# Design review: a nanobody against a bacterial nucleoside triphosphate pyrophosphatase

The nanobody covers an exposed β-strand of this bacterial nucleoside triphosphate pyrophosphatase, together with a neighbouring helix, nearby loops and a lysine-bearing stretch near the C-terminus. None of these binders has been made or assayed; all structures and outcomes are computed.

Target sequence: MGIILASSSPRRKKILEDLGYNFKCISPNIDESNNDNLESIDYVLRISESKASHVWRGYKDSHVLSGDTIIDFNGEIIGKPSSNNEAFKIIDKLSNKTHSVISGLSLFYDGKAITIFDKTDVTFKKLSKSIIENYIESFDVLDKAGAYNIEDAENILIKHIDGCYNNIVGFPLKKFKMSKIKTILDNL

Starting nanobody: QVQLVESGGGLVQAGGSLRLSCAASGSIFGFNRAGWYRQAPGKQRELVAAIPRGGTLKYADSVKGRFTISRDNAKNTVYLQMNSLKPGDTAVYYCNLKRRVGSEQDSYWGQGTQVTVSS

Predicted starting complex, target first:
């Protein structure tokens, strides 16, 4: 058996394709609730591994790769807004501040996991009410942690980025390239 | 590479006790987290208890006051003492060891041991 990407993210799929791997996609279906009140890094590591292990239990001869991406602001995990009003509150809270995007990537095989993470700091511009309202009206914000994605937000909301860009997209590419995960996948 | 073998499961009457053991094939000193998880049929795997090498022990709310996790680095073994067992504790119990160095975490799982609590 080969590599399985346990993710429905088109962007994780494309990055893995661009790296030259052959793989199948199987969407994971797990409870992503933070019922144990884990801190952000521990949460991302746990969810990345849980997605991979869930799919692996049905494909035990395969190497299963999965990931998870969250936004951390002052120790709080910032989720997806349920309404445009909530989206406004989130973007306004992040205005003129720095938050962290944390992505995990887990390889599960043979009853074990190797999981990596990376942290990219994103600083928003100082944002007026009208800029935030126009952004929300112009783009889909309700299915995105922090009410934004990087491609839509880069020239409108973002002052600067410190770290790996692909980590914001959902794949910790800089860390992956130096990881045991890459070594294992390359030797398959 | 570390292999984990759970033992101590079995059939027990409600109100009874069991002690689960997780023997590692190598040193557990370098692992900064040890934990026990359980999975009942048709349910997702859930954390039962975790013991970091330093810091606060963690327990699921459903087992607080009844279960105690411990580790013996000299014997390379992790334990789960389970008291006042209830039928709802019936599950396969899995040992897990985690080691984090920088931004990379290794995680190892045992094959599990069945615990069945009869009413």
């Amino acid at each position: 058996m080969g590599i399985i990407l346990a993710s429905s993210s088109p962007r994780r799929k494309k990055i893995l394709e661009d790296l030259g791997y052959n793989f199948k996609c199987i969407s994971p279906n797990i409870d992503e609730s933070n019922n144990d009140n884990l801190e952000s890094i521990d949460y991302v590591l746990r969810i990345s591994e849980s997605k991979a292990s869930h799919v692996w239990r049905g494909y035990k001869d395969s190497h299963v790769l999965s990931g998870d991406t969250i936004i951390d602001f002052n120790g709080e995990i910032i989720g997806k807004p349920s309404s445009n009003n909530e989206a406004f509150k989130i973007i306004d809270k992040l205005s003129n501040k720095t938050h962290s995007v944390i992505s995990g990537l887990s390889l599960f095989y043979d009853g074990k996991a190797i999981t990596i993470f990376d942290k990219t700091d994103v600083t928003f511009k100082k944002l007026s009410k009208s800029i935030i309202e126009n952004y929300i009206e112009s783009f889909d914000v309700l299915d995105k942690a922090g009410a934004y994605n990087i491609e839509d937000a880069e020239n409108i909301l973002i002052k600067h980025i410190d770290g790996c860009y692909n980590n914001i997209v959902g794949f910790p590419l800089k860390k992956f390239k130096m990881s045991k995960i890459k070594t294992i996948l390359d030797n398959l | 590479q570390v292999q984990l073998v759970e033992s101590g499961g079995g059939l027990v009457q409600a109100g009874g006790s069991l002690r689960l053991s997780c023997a590692a094939s190598g040193s557990i000193f370098g692992f900064n987290r040890a934990g026990w998880y359980r999975q009942a049929p048709g349910k997702q795997r859930e954390l039962v208890a975790a013991i970091p090498r330093g810091g606060t022990l963690k327990y699921a709310d459903s087992v607080k006051g009844r279960f105690t996790i411990s580790r013996d680095n000299a014997k390379n073994t992790v334990y789960l003492q389970m008291n006042s067992l209830k039928p709802g504790d019936t599950a396969v119990y899995y040992c897990n060891l985690k080691r984090r160095v920088g931004s990379e975490q290794d995680s190892y799982w045992g094959q599990g041991t069945q615990v069945t609590v009869s009413s």

Numbering is sequential along each chain, with no antibody scheme applied. At the start, the binder's CDR3 pairs backbone to backbone with the target strand at Ala113, Thr115 and Phe117. Its side chains reach target Asp42, Leu45 and Glu49 on the helix, and Lys175 and Lys180 near the C-terminus. Each design is built on the working design, the best so far, and compared with it.

## 1. N96E/R100S

Predicted binding after N96E/R100S is far worse than that of the working design, and no reliable complex emerges. Binder Arg100 had formed a salt bridge with target Asp42 and rested against Leu45; serine is too short and uncharged to do the same. Binder Asn96 had no stable contact, but its new negative charge may also contribute.

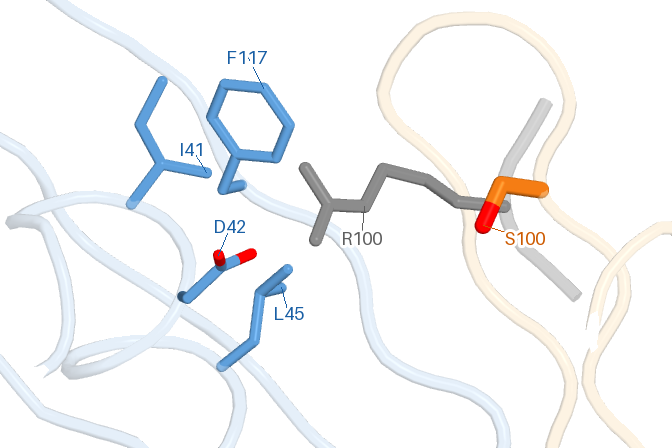
R100S beside target Ile41, Asp42, Leu45 and Phe117, with the old side chain gray, the new one orange and target residues blue. Each close-up shows one of several predicted models, with close polar atoms joined by dashes; a bond that most other predictions lack is treated as absent in the text.

## 2. R33H/R53G

R33H/R53G brings a predicted gain and becomes the working design. Neither position, in CDR1 and CDR2 respectively, holds a steady contact before or after. Elsewhere, binder Gln44 stops packing against target Ile30, and binder Trp109 against target Gly111. The contacts do not explain the improvement.

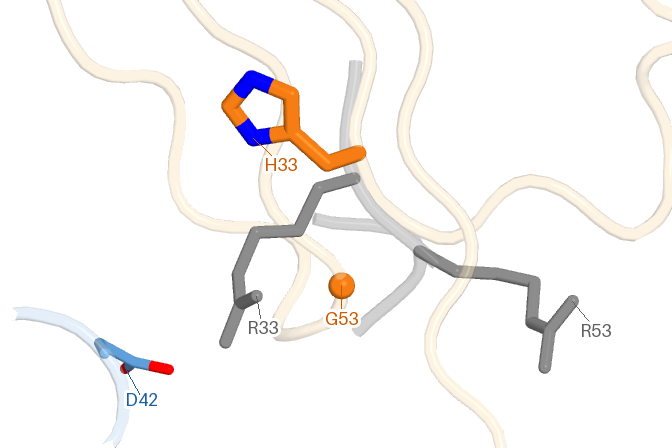
R33H/R53G, shown with target Asp42.

## 3. R100K/S103T

With R100K/S103T in place, the binder is expected to bind far more weakly, and the model cannot place it with confidence. Lysine keeps the charge at binder position 100 but lacks arginine's broad guanidinium group for engaging target Asp42. Threonine adds a branch where binder Ser103 paired with target Phe117 and lay against Lys175. Either could be responsible.

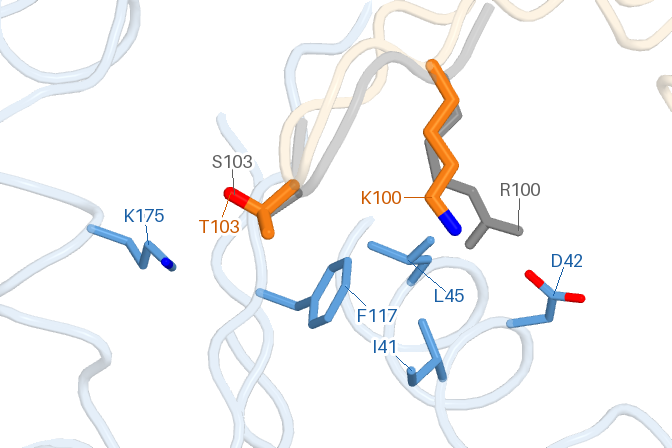
R100K/S103T among target Asp42, Leu45, Phe117 and Lys175.

## 4. R100S/S107G

R100S/S107G makes the binder far less sticky in the prediction, again without a dependable pose. Besides giving up the arginine that meets target Asp42, it alters binder Ser107, which hydrogen-bonded to target Glu49 and paired with the Ala113 backbone. Glycine has no hydroxyl and may loosen this stretch of CDR3.

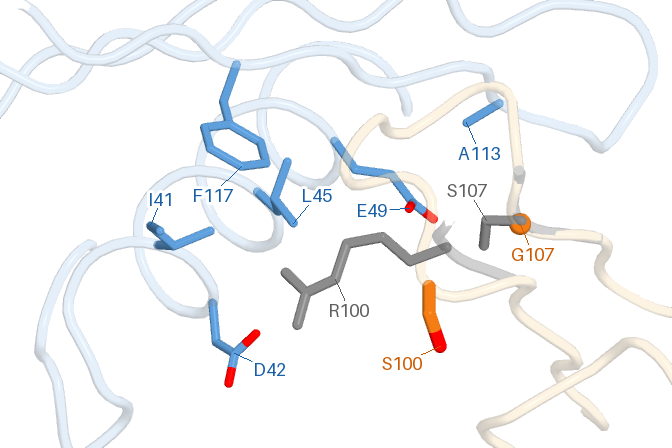
R100S/S107G laid onto the earlier design's pose, with target Asp42, Leu45, Glu49 and Ala113.

## 5. K98L/S103Y

Modelled binding after K98L/S103Y is better, and both replacements are carried forward. Binder Leu98 gives up the lysine's salt bridge to target Glu49 and finds no steady partner here. Binder Tyr103 keeps the backbone bond to target Phe117 and packs against Phe117 and Lys175, as serine did, while binder Glu104 gains a hydrogen bond to the target Lys180 backbone. An aromatic ring plausibly covers this patch more fully, though the two replacements cannot be separated.

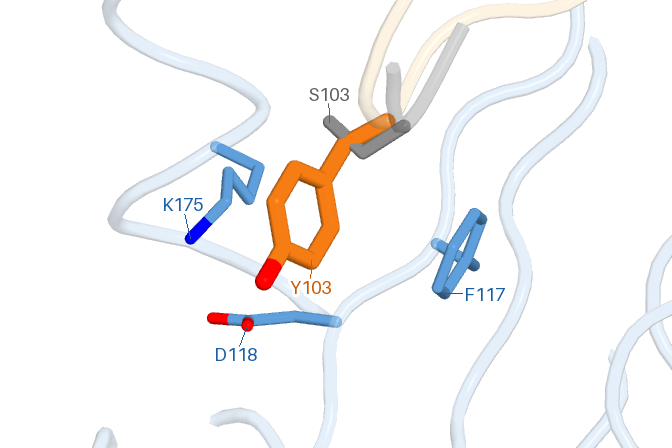
S103Y next to target Phe117, Asp118 and Lys175.

## 6. L57T/E104V

L57T/E104V makes no appreciable difference to predicted binding and is not kept. Binder position 57 has no steady contact either way. Binder Glu104 had packed against target Ile114, Ile116 and Lys180, also meeting that lysine with a salt bridge and a hydrogen bond; valine only grazes the strand. Binder Asp106 loses its own bridge to Lys180, while binder Tyr103 gains packing on target Ile116. The bridges to Lys180 therefore seem dispensable.

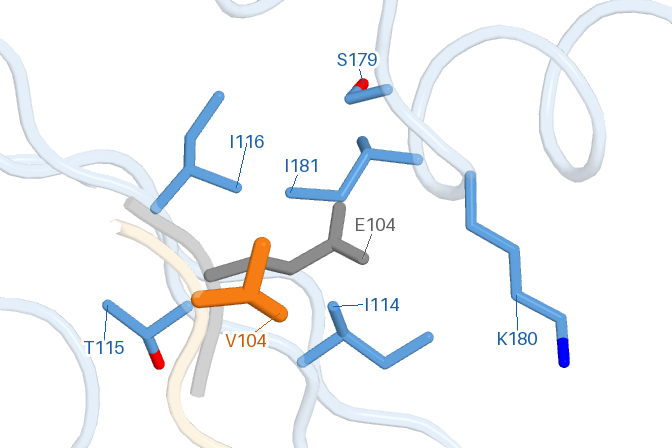
E104V near target Ile114, Thr115, Ile116 and Lys180.

## 7. Y103R/S107N

With Y103R/S107N, the binder is predicted to bind far worse and has no trustworthy placement. Arginine replaces the binder ring that lay on target Phe117 and Lys175, probably bringing like charges together. Asparagine is bulkier than binder Ser107 and may not fit between target Glu49 and Ala113.

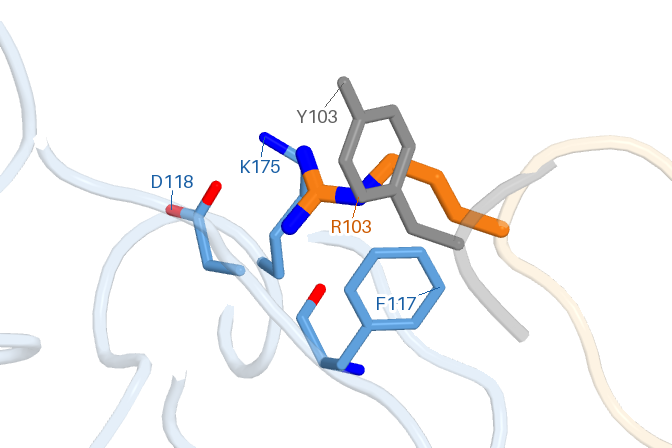
Y103R laid onto the earlier design's pose, with target Phe117, Asp118 and Lys175.

## 8. R99Y/Y103S

R99Y/Y103S leaves the binder far less sticky in the model. Binder Ser103 retains the contacts with target Phe117 and Lys175 and adds a hydrogen bond to the lysine, while binder Arg100 loses its packing on target Leu45. Binder position 99 has no steady contact with either side chain. The smaller surface at 103 may matter, but the contacts hardly account for so large a drop.

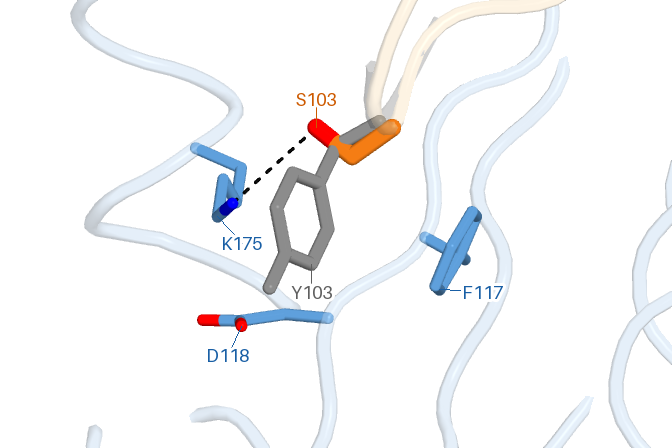
Y103S beside target Phe117, Asp118 and Lys175.

## 9. G102Y/Y103K

Computed binding after G102Y/Y103K is far worse, with no convincing complex. Binder Gly102 only brushed target Phe117, and a tyrosine there may crowd the loop or restrict its turn. Lysine at 103 removes the ring and, like arginine earlier, would put a positive charge near target Lys175.

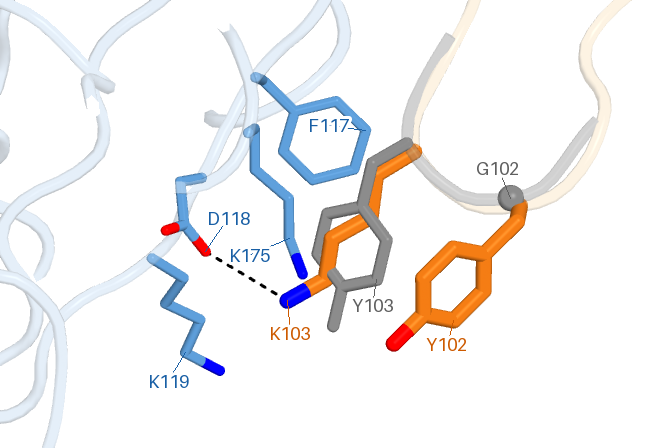
G102Y/Y103K with target Phe117, Asp118, Lys119 and Lys175.

## 10. K58R/Y108S

K58R/Y108S brings a predicted loss. In CDR2, binder Arg58 gains a hydrogen bond to the backbone of target Asp36, which lysine had scarcely reached. However, binder Tyr108 had packed against target Lys112, and serine makes only glancing contact with Gly111 and Lys112. Losing the ring against the lysine's long hydrocarbon chain probably outweighs the new bond.

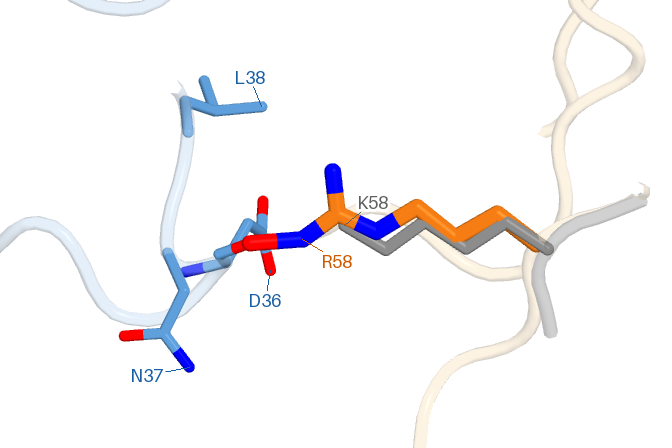
K58R beside target Asp36, Asn37 and Leu38.

## 11. G102A/D106R

With G102A/D106R in place, the binder is expected to bind less well. Binder Ala102 skims target Phe117, as glycine did. Binder Arg106 packs on target Ile114 but replaces the salt bridge to Lys180 with a potentially repulsive charge. Binder Glu104 also loses its packing and backbone bond with Lys180, and binder Trp109 its backbone bond with target Gly111, suggesting a wider disturbance along the strand.

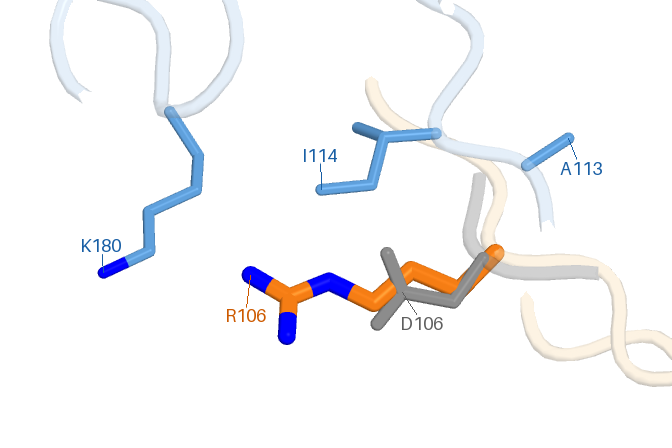
D106R with target Ala113, Ile114 and Lys180.

## 12. R100L/D106I

R100L/D106I makes the binder far less sticky by prediction. Binder Leu100 loses both the bridge to target Asp42 and the packing on Leu45, and merely brushes Phe117. Binder Ile106 trades the Lys180 bridge for faint contacts with target Ala113, Ile114 and Lys180. Since design 6 tolerates losing that bridge, the missing arginine is the likelier cause.

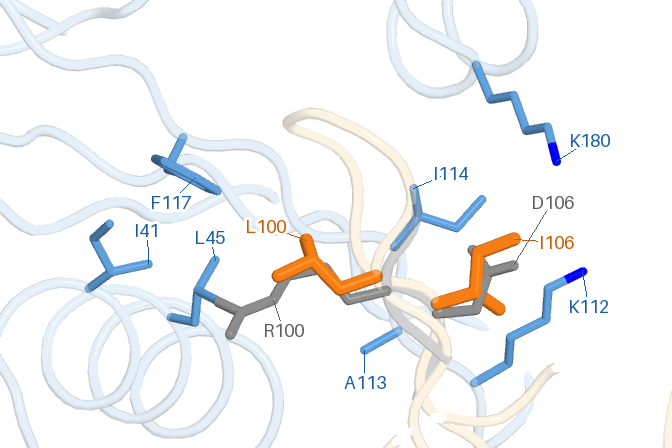
R100L/D106I among target Leu45, Ala113, Ile114, Phe117 and Lys180.

## 13. Y103S/Q105R

Predicted binding after Y103S/Q105R is far worse, and no pose is well supported. The binder again loses its ring against target Phe117 and Lys175. Binder Gln105 had paired with the target Thr115 backbone and packed on Leu45; a longer, charged arginine may fit poorly between strand and helix, near target Arg46.

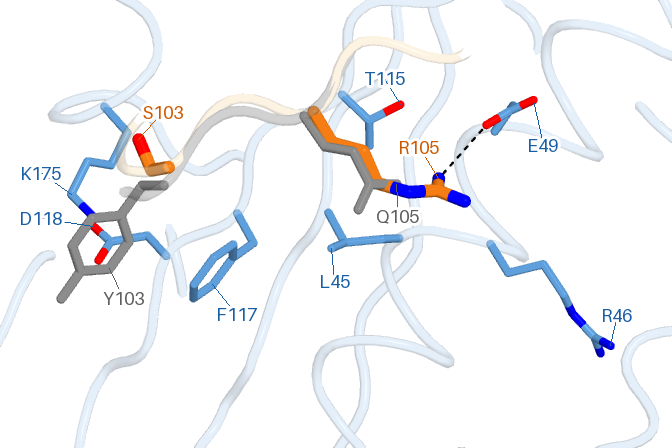
Y103S/Q105R with target Leu45, Arg46, Thr115, Phe117 and Lys175.

## 14. F29A/D106Y

F29A/D106Y yields a modelled gain and becomes the working design. Binder Tyr106 exchanges the salt bridge for packing against target Ile114 and Lys180, while binder Glu104 stops packing on that lysine. Binder Gln44 gains a hydrogen bond to the target Asn29 backbone. A neutral ring plausibly covers both target side chains better than the arginine or isoleucine tried earlier. Binder position 29, in CDR1, has no steady contact, but an indirect contribution remains possible.

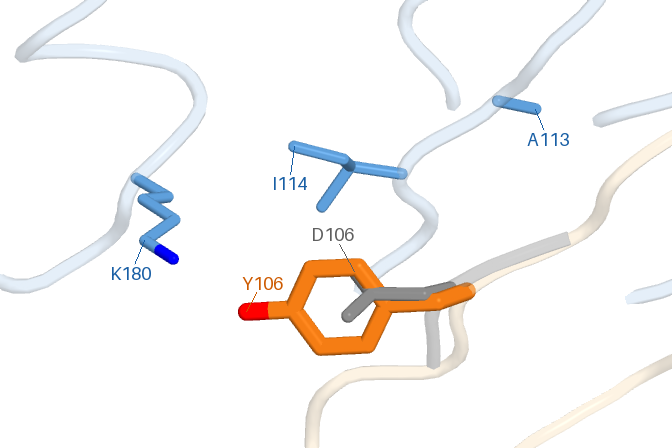
D106Y beside target Ala113, Ile114 and Lys180.

## 15. T56S/V101E

With T56S/V101E, the binder is expected to bind about as well as before, so the working design stands. Neither the CDR2 nor the CDR3 position engages the target steadily, before or after. The bond from binder Gln44 to target Asn29 disappears at no evident cost.

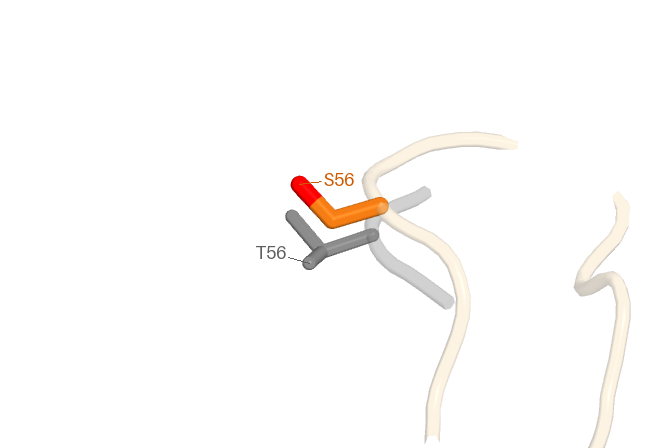
T56S, with no target residue close enough to be drawn.

## 16. R100Y/Y103E

R100Y/Y103E leaves the binder less sticky in the prediction and is not kept. Binder Tyr100 packs on target Leu45 but forfeits the Asp42 bridge. Binder Glu103 forms a salt bridge with target Lys175 and still packs on Phe117, yet loses the backbone bond there and the packing on Ile116 and Lys175. Binder Tyr106 also stops packing on target Lys180. The new charge pair apparently cannot repay these losses.

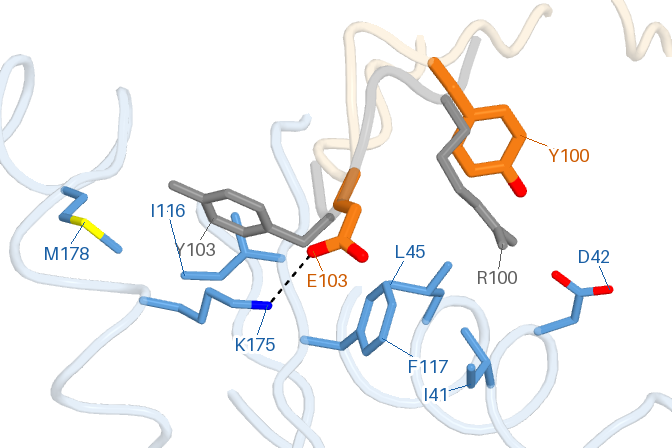
R100Y/Y103E among target Asp42, Leu45, Ile116, Phe117 and Lys175.

## The resulting binder

The best overall is design 14, which carries F29A/R33H/R53G/K98L/S103Y/D106Y and is predicted to bind far better than the starting nanobody.

Final sequence: QVQLVESGGGLVQAGGSLRLSCAASGSIAGFNHAGWYRQAPGKQRELVAAIPGGGTLKYADSVKGRFTISRDNAKNTVYLQMNSLKPGDTAVYYCNLLRRVGYEQYSYWGQGTQVTVSS

Its confidently modelled interface preserves the strand pairing. In this model, binder Tyr37 and Asn96 also hydrogen-bond to target Arg46, binder Leu98 packs against that arginine, and binder Leu47 and Lys58 contact target Asp36.

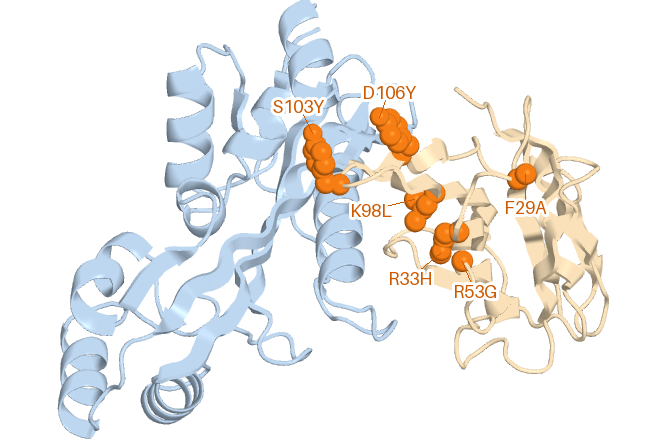
The whole final complex, with the target pale blue, the binder pale orange and side chains that differ from the start as orange spheres.

## What this target wants

The predictions favor a binder whose residues 103, 105, 107 and 109 pair with the target backbone at Phe117, Thr115, Ala113 and Gly111. On the helix side, they favor Arg100 against target Asp42, Gln105 against Leu45, and a small hydroxyl-bearing Ser107 bonding to Glu49 alongside Trp109. Every design that replaces Arg100 fares worse, even with lysine.

Along the strand, the models prefer aromatic side chains that can lie against lysines and hydrophobic residues: binder Tyr103 on target Ile116, Phe117 and Lys175, Tyr106 on Ile114 and Lys180, and Tyr108 on Lys112. Salt bridges from binder positions 98, 104 and 106 appear expendable, and positions 56, 57 and 101 tolerate the replacements tried.

The predictions argue against positive charge at binder positions 103, 105 and 106, and against shrinking the rings at 103 and 108. Because every design changes two residues at once, these preferences remain inferences from the overall pattern.